User: Which surface of the target does this antibody Fv cover? The target is a helix-turn-helix transcriptional regulator from Leuconostoc.

Target sequence: MKVTLKALRANFNLNQHEMARIVGISKRTWQNYEQGKTVPSTAVLRNIETYFNVSYDELIFCSGKQFSRNKDPVIHHIES

Starting Fv: VH: QVQLQESGPGLVKPSQTLSLTCSFSGFSLSKLSDPIGWIRQPSGKGLEWLAYILKLGIAYYNPSLKSRLTISKDTSKNQVSLKITSVTAADTAVYFCARISSEDHSYWGQGTLVTVSS VL: DIQMTQSTSSLSASVGDRVTITCRASQRVDNLLAWYQQKPGKAVKLLIYYASKLKSGVPSRFSGSGSGTDYTLTISSLQQEDFATYFCQQDESPPLTFGQGTKLEIK

Predicted complex (target, then binder):
């Protein structure tokens, strides 16, 4: 089952600030990831995989800058 | 009433391992999402964060001391512990544990003095 | 890392004075800034969280203000019990970092 970063965070009952602390980044950086403004770095992705026991292949990343109808952009990750 | 209490050895010899324990009352570590951390203050100097432990047991360490630090959480005892290996005189400080919140739930212990001396 | 700077390390004042203590961040901290009071041998106390919100039970003579990189703690009428060290702390970006403190002394 594939999940967004927002859904992953909600599944662990974390707010954005708590999630950012766990992942080791600023609250603003995490918010940008959830909004699809930026994509997590390789180092951040490894932290997410390790800490939440998920595979990169189970994550859906979205970019709202080009074709989104809302603030949760949808792209399929091409690095898998 | 929320309280945090540090416990430590007082005096440690150089090259030994410093072990510190923080005990909590007024809340349960098993339900907590706030960071629990260790901060130290050498005499007359500023605060230096050392480590904090988060929900899911994830730990973060000050990079300048990373190889020497281990933080752990024991939810059954409601305690958080810190170990610092290979201590020197530079590790002499007052050691605080703290619960850090972005809201009004930040609490600190009274601190415990640790002196590293031969 | 975000460095927190308190340019004044020591301040002398009298009971009844208005006192302002400043804190500057090396990067914007989006109001994720706390002020603490430290007295020797006592637990550190939270005064202000989220830059300007007063912790429950803290006297109203304490207030916080600022935004972006520049923040202040104000004590509107200094009391005997307010002589202590005050420091700021940011929680915008890991690692958590602290100002070095401003010691408020009796004149």
């Amino acid at each position: 089952m594939k999940v967004t970063l927002k859904a992953l965070r909600a599944n662990f009952n974390l707010n954005q600030h708590e999630m950012a602390r766990i992942v080791g980044i600023s609250k603003r950086t995490w918010q940008n990831y959830e909004q699809g403004k930026t994509v997590p770095s390789t180092a951040v992705l490894r932290n997410i995989e390790t800490y939440f026991n998920v595979s990169y292949d189970e994550l859906i990343f979205c970019s709202g800058k080009q074709f989104s109808r809302n603030k949760d952009p949808v792209i399929h990750h091409i690095e898998s | 009433q929320v309280q945090l209490q540090e416990s430590g050895p007082g005096l440690v010899k150089p090259s030994q391992t410093l072990s510190l324990t923080c005990s909590f009352s007024g809340f349960s570590l098993s339900k907590l999402s706030d960071p629990i951390g260790w901060i130290r203050q050498p005499s007359g100097k500023g605060l230096e964060w050392l480590a904090y432990i988060l929900k899911l047991g994830i730990a973060y360490y000050n990079p300048s001391l990373k190889s020497r630090l281990t933080i752990s959480k024991d939810t059954s005892k409601n305690q958080v512990s810190l170990k610092i290996t290979s201590v020197t005189a530079a590790d002499t400080a007052v050691y605080f544990c703290a619960r850090i919140s972005s809201e009004d739930h930040s609490y600190w212990g009274q601190g415990t003095l640790v002196t590293v001396s031969s | 890392d975000i460095q927190m700077t308190q340019s004044t390390s020591s301040l002398s004042a009298s009971v009844g004075d208005r006192v302002t203590i400043t804190c500057r961040a090396s990067q914007r901290v989006d109001n994720l800034l706390a002020w603490y009071q430290q007295k020797p041998g006592k637990a550190v106390k939270l005064l202000i969280y989220y830059a300007s919100k007063l912790k429950s039970g803290v006297p109203s003579r304490f207030s916080g203000s600022g935004s972006g990189t520049d923040y202040t703690l104000t004590i509107s009428s200094l009391q005997q019990e307010d002589f202590a060290t005050y420091f700021c702390q940011q929680d915008e970006s890991p690692p958590l970092t602290f100002g070095q403190g401003t010691k408020l002394e009796i004149k």

Expert: It covers a stretch of helix, loop and helix from His17 to Arg28, along with Phe12, Tyr51 and Phe52. All structures and binding outcomes here come from computation, not measurement. Numbering runs sequentially along each chain. Antibody residues are marked heavy-chain or light-chain, and unmarked residues are the target's.

User: Is light-chain p.Asp30Tyr/p.Asp91Thr predicted to bind more tightly or more loosely than the starting design?

Expert: Light-chain Asp30 forms a salt bridge with Arg28. Light-chain Asp91 forms one with Arg21, and also meets His17 through packing and a backbone hydrogen bond. The mutant is predicted to bind more loosely. Its placement is uncertain, but losing negative charge opposite the arginines is a plausible cause.

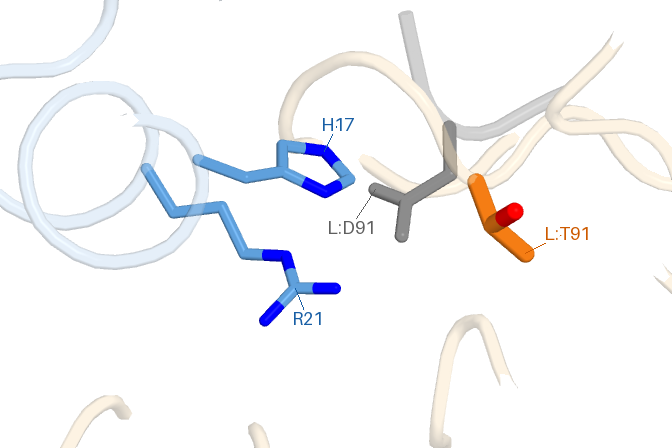
Light-chain p.Asp91Thr is overlaid on the earlier pose, with the old side chain gray, the new one orange, and target His17 and Arg21 blue. In every panel, a dashed line is a polar contact in that particular model; the description keeps to bonds found in a majority of the models.

User: Is light-chain p.Asp91Leu/p.Glu92Asn an upgrade?

Expert: This replaces the same partner of Arg21, plus light-chain Glu92, whose backbone hydrogen-bonds to that of Lys27. It is a predicted downgrade, with no reliable structure. Leucine cannot form a salt bridge, so both mutants so far may suffer from leaving Arg21 unpaired.

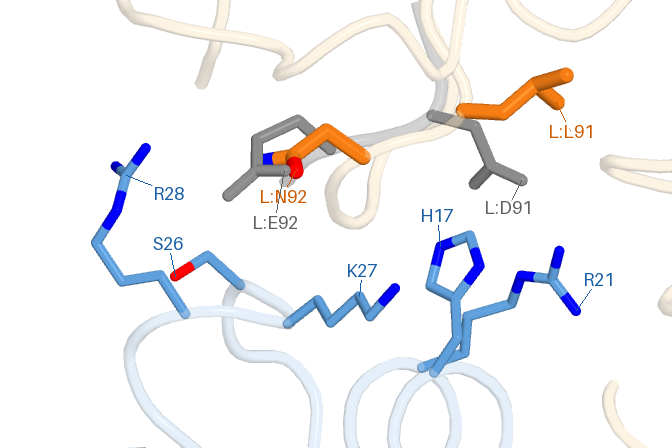
Light-chain p.Asp91Leu/p.Glu92Asn is overlaid on the earlier pose near target His17, Arg21 and Lys27.

User: Say what heavy-chain p.Ser101Thr with light-chain p.Ser93Pro does to the interaction.

Expert: Heavy-chain Ser101 grazes Arg21, and light-chain Ser93 rests on Ser26. The pair is predicted to loosen the interaction. The new contacts are unclear, though proline may restrict the light-chain loop to an unsuitable shape.

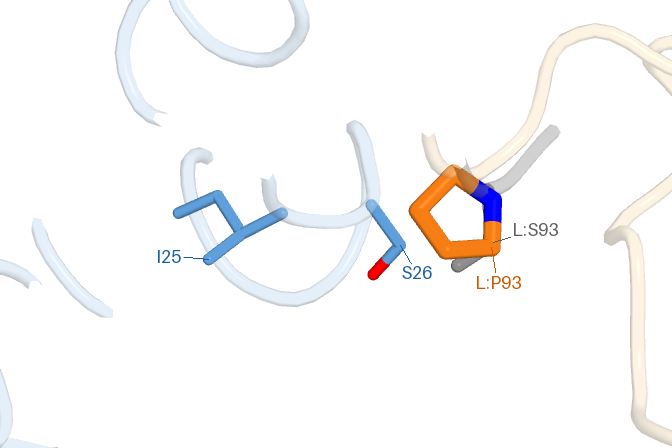
Light-chain p.Ser93Pro appears beside target Ile25 and Ser26.

User: Is predicted binding tighter or looser with heavy-chain p.Lys55Asp and light-chain p.Glu92Tyr?

Expert: Heavy-chain Lys55 hydrogen-bonds to the Phe12 backbone, and light-chain Glu92 to the Lys27 backbone. Computed binding is looser, and no dependable arrangement emerges. Either reversing the lysine's charge or removing an acid near Lys27 and Arg28 could be responsible.

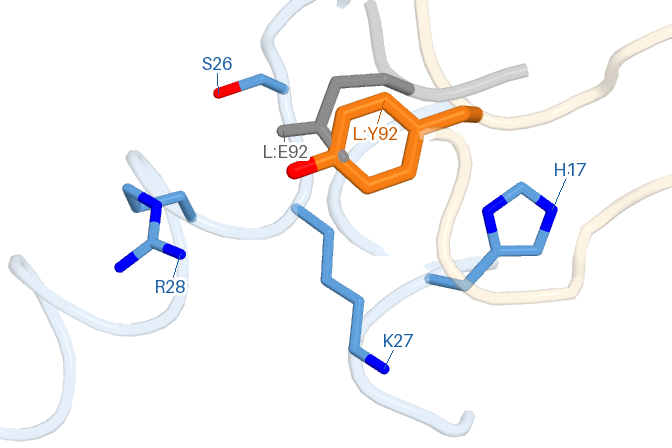
Light-chain p.Glu92Tyr is shown with target His17, Ser26, Lys27 and Arg28.

User: Would heavy-chain p.Ser101Val with light-chain p.Glu92Asp be an upgrade?

Expert: The serine lightly touches Arg21, and the glutamate makes the backbone link to Lys27. The prediction is a downgrade, so the starting design remains the current lead. Aspartate keeps the charge, and without a trustworthy pose the contacts offer no explanation.

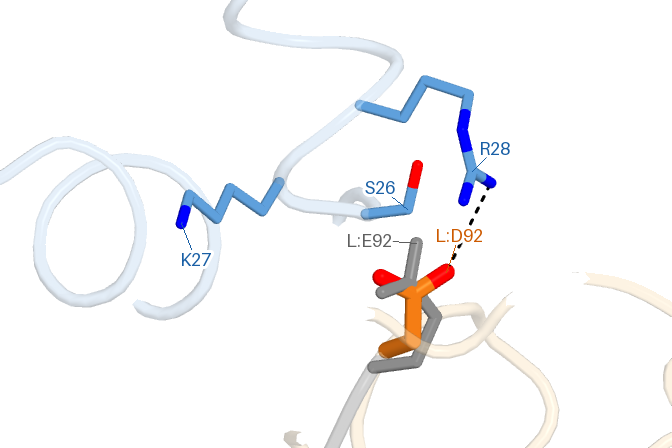
Light-chain p.Glu92Asp sits by target Ser26, Lys27 and Arg28.

User: What does heavy-chain p.Leu56Phe/p.Glu103Lys do to the interaction?

Expert: Heavy-chain Leu56 lies against Phe52, while heavy-chain Glu103 has no lasting contact. The modelled interaction tightens greatly, and this mutant becomes the current lead. The new phenylalanine packs against Tyr51, and the lysine forms a salt bridge with Glu18. Heavy-chain Tyr52, Lys55 and Ile58 gain packing against target Arg21, Tyr51 and Thr50 respectively, although light-chain Pro94 leaves Gly24. Aromatic packing and complementary charge probably help, but their shares cannot be separated.

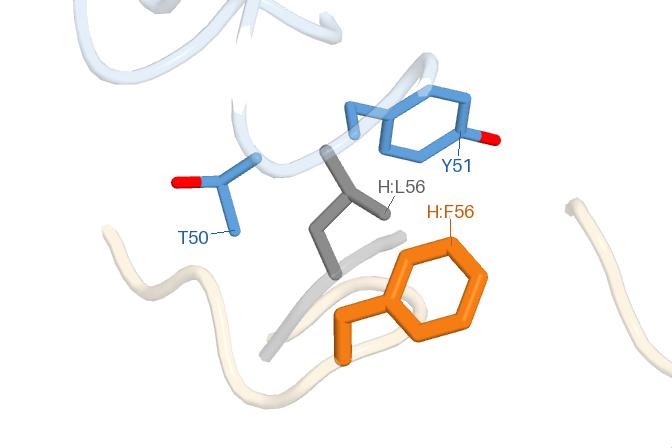
Heavy-chain p.Leu56Phe is shown by target Thr50 and Tyr51, with the old binder overlaid on the new pose.

User: Is light-chain p.Leu32Tyr/p.Ser93Gly expected to bind more tightly or more loosely than this new lead?

Expert: Light-chain Leu32 nestles against His17 and Lys27, and light-chain Ser93 now only brushes Ser26. Predicted binding is far looser. The tyrosine keeps the leucine's partners and the glycine skims Ile25 and Ser26, but the antibody shifts. Heavy-chain Tyr52 loses its packing and hydrogen bond with Arg21, and heavy-chain Ile58 trades Tyr51 for Asn47. That disruption across the interface may explain the cost.

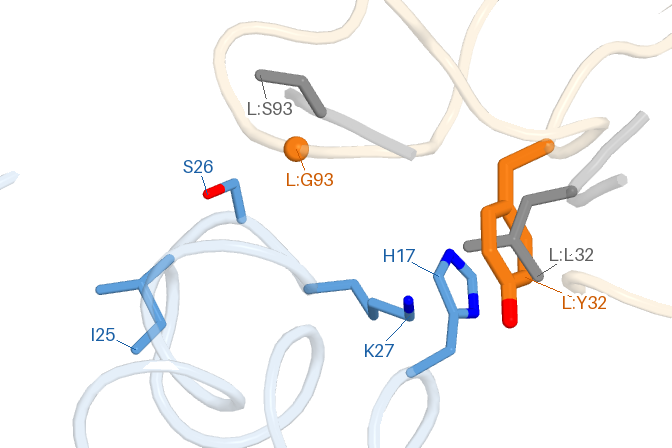
Light-chain p.Leu32Tyr/p.Ser93Gly appears with target His17, Ile25, Ser26 and Lys27.

User: Is light-chain p.Leu32Tyr an upgrade when paired with heavy-chain p.His105Ala?

Expert: The leucine contacts His17 and Lys27, while heavy-chain His105 has no stable target partner. This is a computed downgrade. The tyrosine again keeps both contacts and the alanine makes none, but heavy-chain Ser102 stops packing against His17 and light-chain Tyr50 loses a hydrogen bond to Asn15. The bulkier ring may displace neighboring contacts, though neither mutant tests it alone.

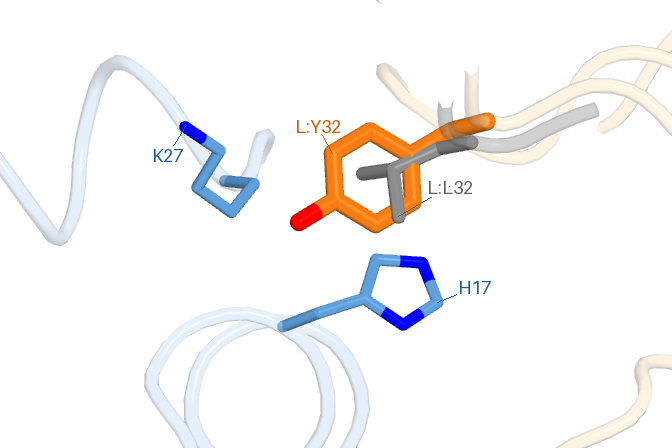
Light-chain p.Leu32Tyr is drawn with target His17 and Lys27.

User: Say how heavy-chain p.Lys103Gln with light-chain p.Glu92Tyr affects the interaction.

Expert: Heavy-chain Lys103 pairs with Glu18, and light-chain Glu92 bonds to the backbones of both Lys27 and Arg28 in the current lead. The interaction is predicted to loosen sharply, leaving no well-defined pose. Both substitutions remove a charge that complements the nearby target surface, which likely matters.

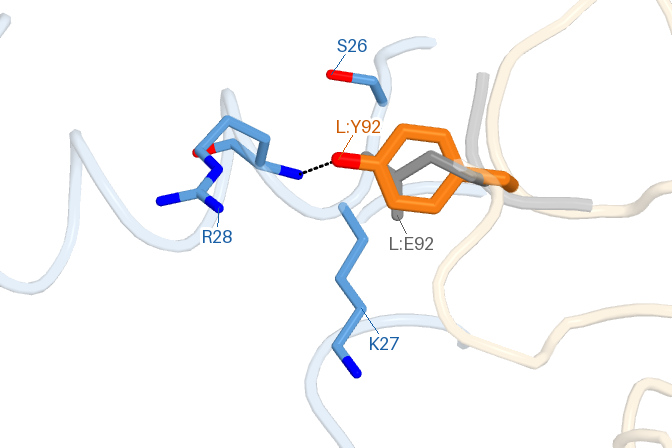
Light-chain p.Glu92Tyr lies near target Ser26, Lys27 and Arg28.

User: Is light-chain p.Ser93Ile/p.Pro94Val predicted to hold the target more tightly or more loosely?

Expert: The serine grazes Ser26, and the proline rests on Ile25 and Ser26. The expected hold is much looser. Isoleucine takes over that packing, while valine scarcely reaches Gly24. Light-chain Glu92 now leans on Ser26 but loses its bonds to Lys27 and Arg28, and light-chain Tyr50 releases Asn15. The loop seems to give up its hydrogen-bonding geometry, perhaps for want of proline's rigidity.

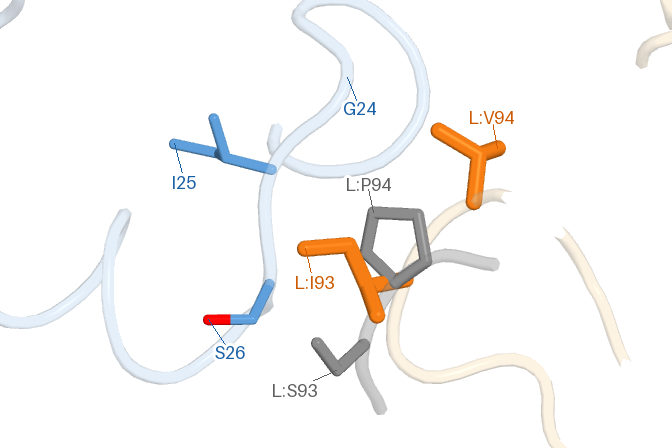
Light-chain p.Ser93Ile/p.Pro94Val is shown along target Gly24, Ile25 and Ser26.

User: Is heavy-chain p.Phe56Leu with light-chain p.Leu32Phe an upgrade over the current lead?

Expert: Heavy-chain Phe56 sits against Tyr51, and light-chain Leu32 against His17 and Lys27. The prediction is a large downgrade, with the new contacts unresolved. Losing the ring beside Tyr51 could hurt, as could adding one where tyrosine also accompanies losses.

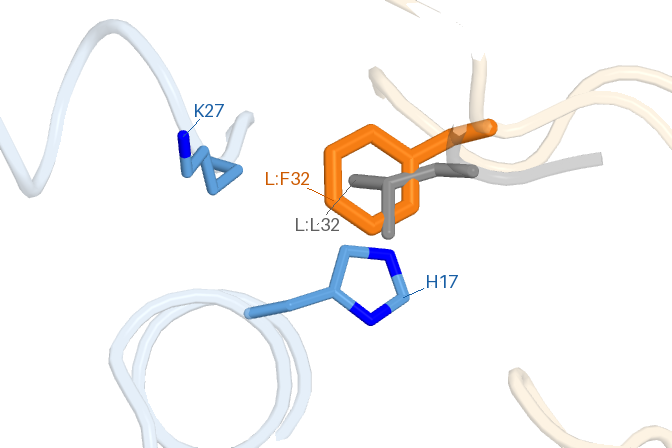
Light-chain p.Leu32Phe appears next to target His17 and Lys27.

User: What happens to the interaction with heavy-chain p.Pro35Ala and light-chain p.Ser93Gly?

Expert: Heavy-chain Pro35 presses against Arg21, and light-chain Ser93 just reaches Ser26. The predicted interaction tightens, so both substitutions join the current lead. The alanine only skims Arg21, and the glycine Ile25 and Ser26. Elsewhere, heavy-chain Ser102 gains a hydrogen bond to His17, and light-chain Pro94 swaps Ser26 for Gly24. Hydrogen bonds from heavy-chain Tyr60 to Gly24 and light-chain Tyr50 to Asn15 disappear. Smaller, more flexible residues may let the loops settle, though this same glycine fares poorly alongside light-chain Tyr32, so context appears to matter.

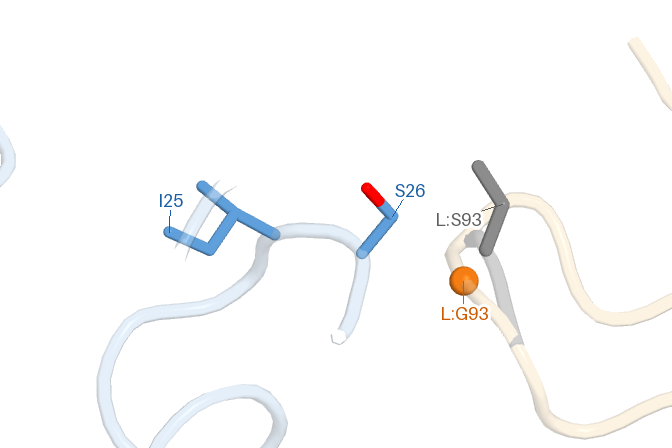
Light-chain p.Ser93Gly is drawn beside target Ile25 and Ser26.

User: Compared with that lead, is computed binding tighter or looser with heavy-chain p.Lys55Tyr and light-chain p.Gly93Ser?

Expert: Heavy-chain Lys55 lies along Tyr51, and light-chain Gly93 brushes Ile25 and Ser26. Modelled binding is looser. The tyrosine hardly meets Tyr51, and the serine only grazes Ser26. Heavy-chain Leu32 picks up Phe12 and Tyr51, but the bond from heavy-chain Ser102 to His17 goes, as does the packing of light-chain Pro94 against Gly24. Those losses apparently outweigh the gains.

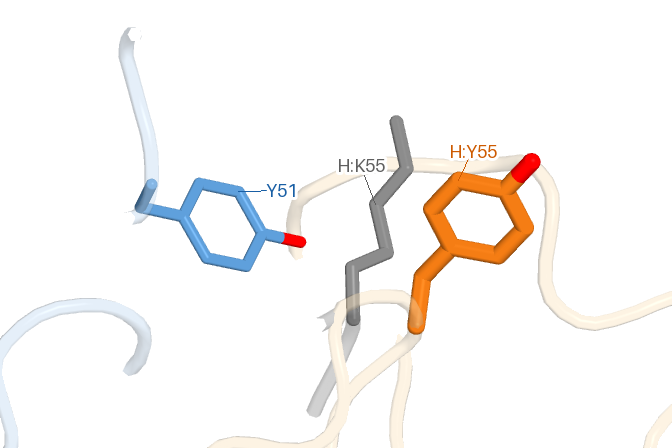
Heavy-chain p.Lys55Tyr is shown with target Tyr51.

User: Does heavy-chain p.Tyr52Phe with light-chain p.Gly93Arg count as an upgrade?

Expert: Heavy-chain Tyr52 packs against Arg21 and hydrogen-bonds to its backbone, while the glycine skims Ile25 and Ser26. It is a steep predicted downgrade. The phenylalanine has no lasting contact, and the new arginine rests on Ser26. Heavy-chain Ile100 gains a backbone bond to Arg21, but heavy-chain Tyr60 stops packing against Ile22. The missing hydroxyl may be what anchors the ring, although the arginine's bulk could also contribute.

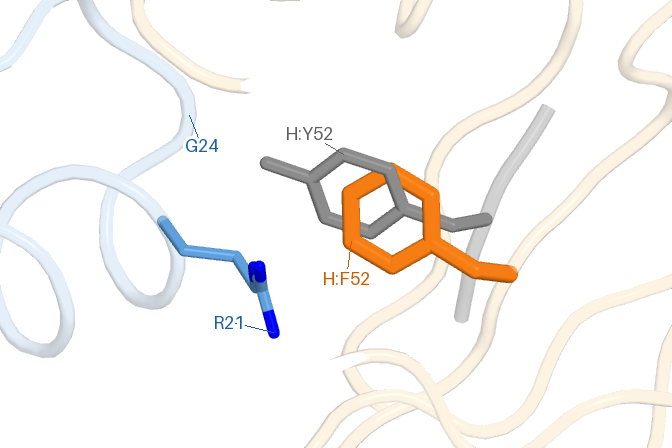
Heavy-chain p.Tyr52Phe appears near target Arg21 and Gly24.

User: Say what heavy-chain p.Tyr52Leu/p.Phe56Val does to the interaction.

Expert: These rings engage Arg21 and Tyr51 respectively. The computed interaction loosens greatly, and neither replacement keeps a steady contact. Heavy-chain Ile58 leaves Thr50, heavy-chain Ser102 moves from His17 to Glu18, and heavy-chain Ser101 gains a backbone bond to Arg21. The smaller side chains probably cannot span the gaps that the rings fill.

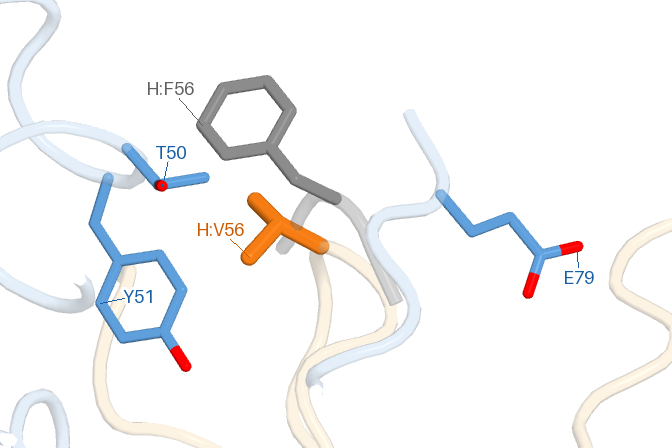
Heavy-chain p.Phe56Val is drawn with target Thr50, Tyr51 and Glu79.

User: Is heavy-chain p.Ser102Tyr with light-chain p.Pro94Asn predicted to bind more tightly or more loosely?

Expert: Heavy-chain Ser102 fits against His17 and hydrogen-bonds to both it and Arg21. Light-chain Pro94 covers Gly24 and Ile25. The mutant is expected to bind far more loosely and cannot be placed reliably. Tyrosine may be too large for the serine's niche, and asparagine lacks proline's nonpolar ring.

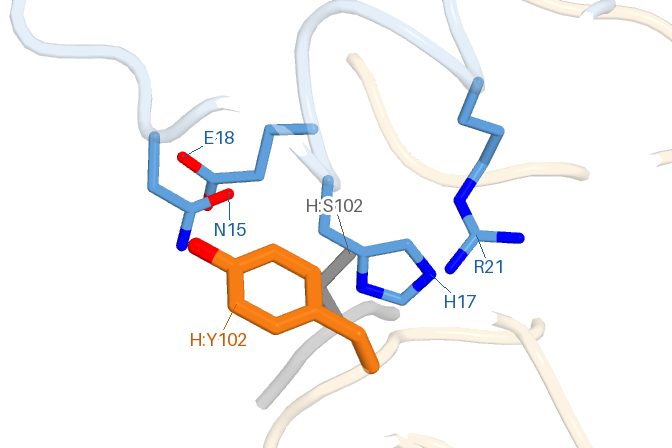
Heavy-chain p.Ser102Tyr is overlaid on the earlier pose among target Asn15, His17, Glu18 and Arg21.

User: Is heavy-chain p.Lys55Thr with light-chain p.Glu92Arg an upgrade?

Expert: The lysine contacts Tyr51, and the glutamate bonds to the Lys27 and Arg28 backbones. This is a major predicted downgrade, with uncertain geometry. Arginine may be repelled by that basic patch, and threonine may be too short to reach Tyr51.

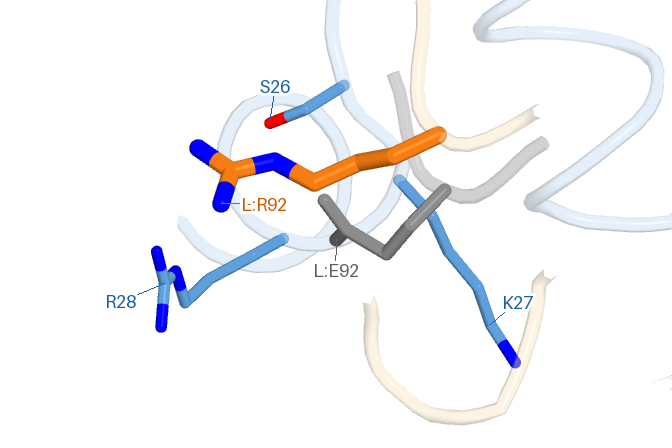
Light-chain p.Glu92Arg is shown by target Ser26, Lys27 and Arg28.

User: What does heavy-chain p.Ser102Gln with light-chain p.Pro94Val do to the interaction?

Expert: The serine bridges His17 and Arg21, and the proline lies over Gly24 and Ile25. The interaction is predicted to loosen markedly, with no convincing pose. Glutamine can hydrogen-bond but may be too long here, and valine may fail to preserve the loop's shape.

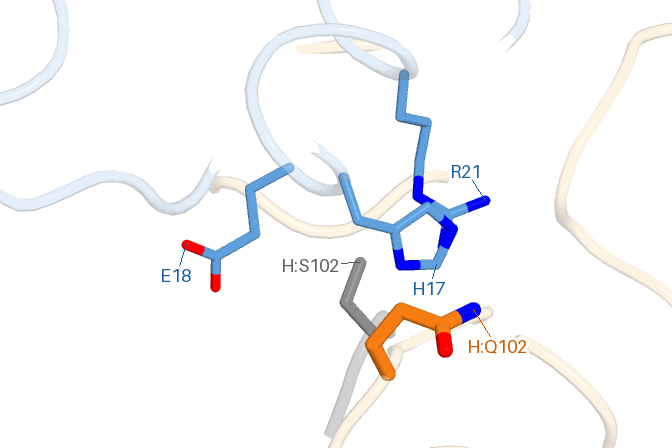
Heavy-chain p.Ser102Gln is overlaid on the earlier pose beside target His17, Glu18 and Arg21.

User: Which design is best overall?

Expert: It is the current lead, carrying heavy-chain p.Pro35Ala/p.Leu56Phe/p.Glu103Lys and light-chain p.Ser93Gly. Its predicted binding is far better than the starting design's, with moderate confidence in the modelled interface.

Final Fv: VH: QVQLQESGPGLVKPSQTLSLTCSFSGFSLSKLSDAIGWIRQPSGKGLEWLAYILKFGIAYYNPSLKSRLTISKDTSKNQVSLKITSVTAADTAVYFCARISSKDHSYWGQGTLVTVSS VL: DIQMTQSTSSLSASVGDRVTITCRASQRVDNLLAWYQQKPGKAVKLLIYYASKLKSGVPSRFSGSGSGTDYTLTISSLQQEDFATYFCQQDEGPPLTFGQGTKLEIK

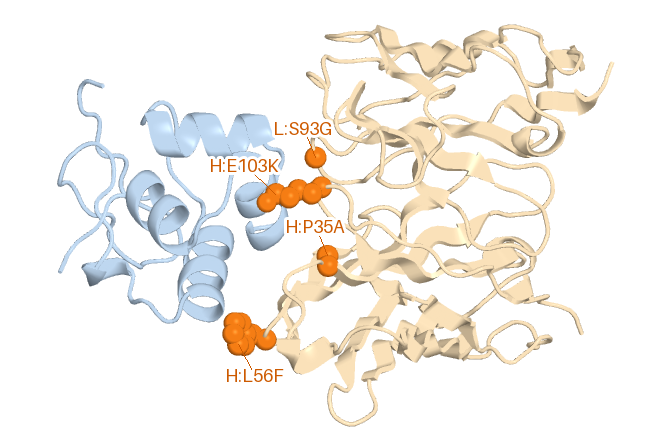
The whole final complex shows the target in pale blue and the binder in pale orange, with side chains that differ from the start as orange spheres.

User: What does this target want from a binder?

Expert: Every mutant changes two residues, so preferences at single positions are inferences. The predictions favor charges matched to each patch: heavy-chain Lys103 opposite Glu18, light-chain Asp91 opposite Arg21, and light-chain Glu92 beside Lys27 and Arg28.

They also favor aromatic side chains in the second heavy-chain binding loop. Heavy-chain Phe56 meets Tyr51, supported by heavy-chain Lys55 and Ile58. Heavy-chain Tyr52 combines packing with hydrogen bonding at Arg21, as the unvaried heavy-chain Tyr60 does at Ile22 and Val23.

Elsewhere, they favor compact residues: small, polar heavy-chain Ser102 between His17 and Arg21, aliphatic light-chain Leu32 against His17 and Lys27, and rigid light-chain Pro94 over Gly24 and Ile25, with heavy-chain Ala35 and light-chain Gly93 helping as a pair. They argue against removing the matched charges, trimming the heavy-chain rings, replacing light-chain Pro94, or adding bulk at light-chain position 32 or heavy-chain position 102.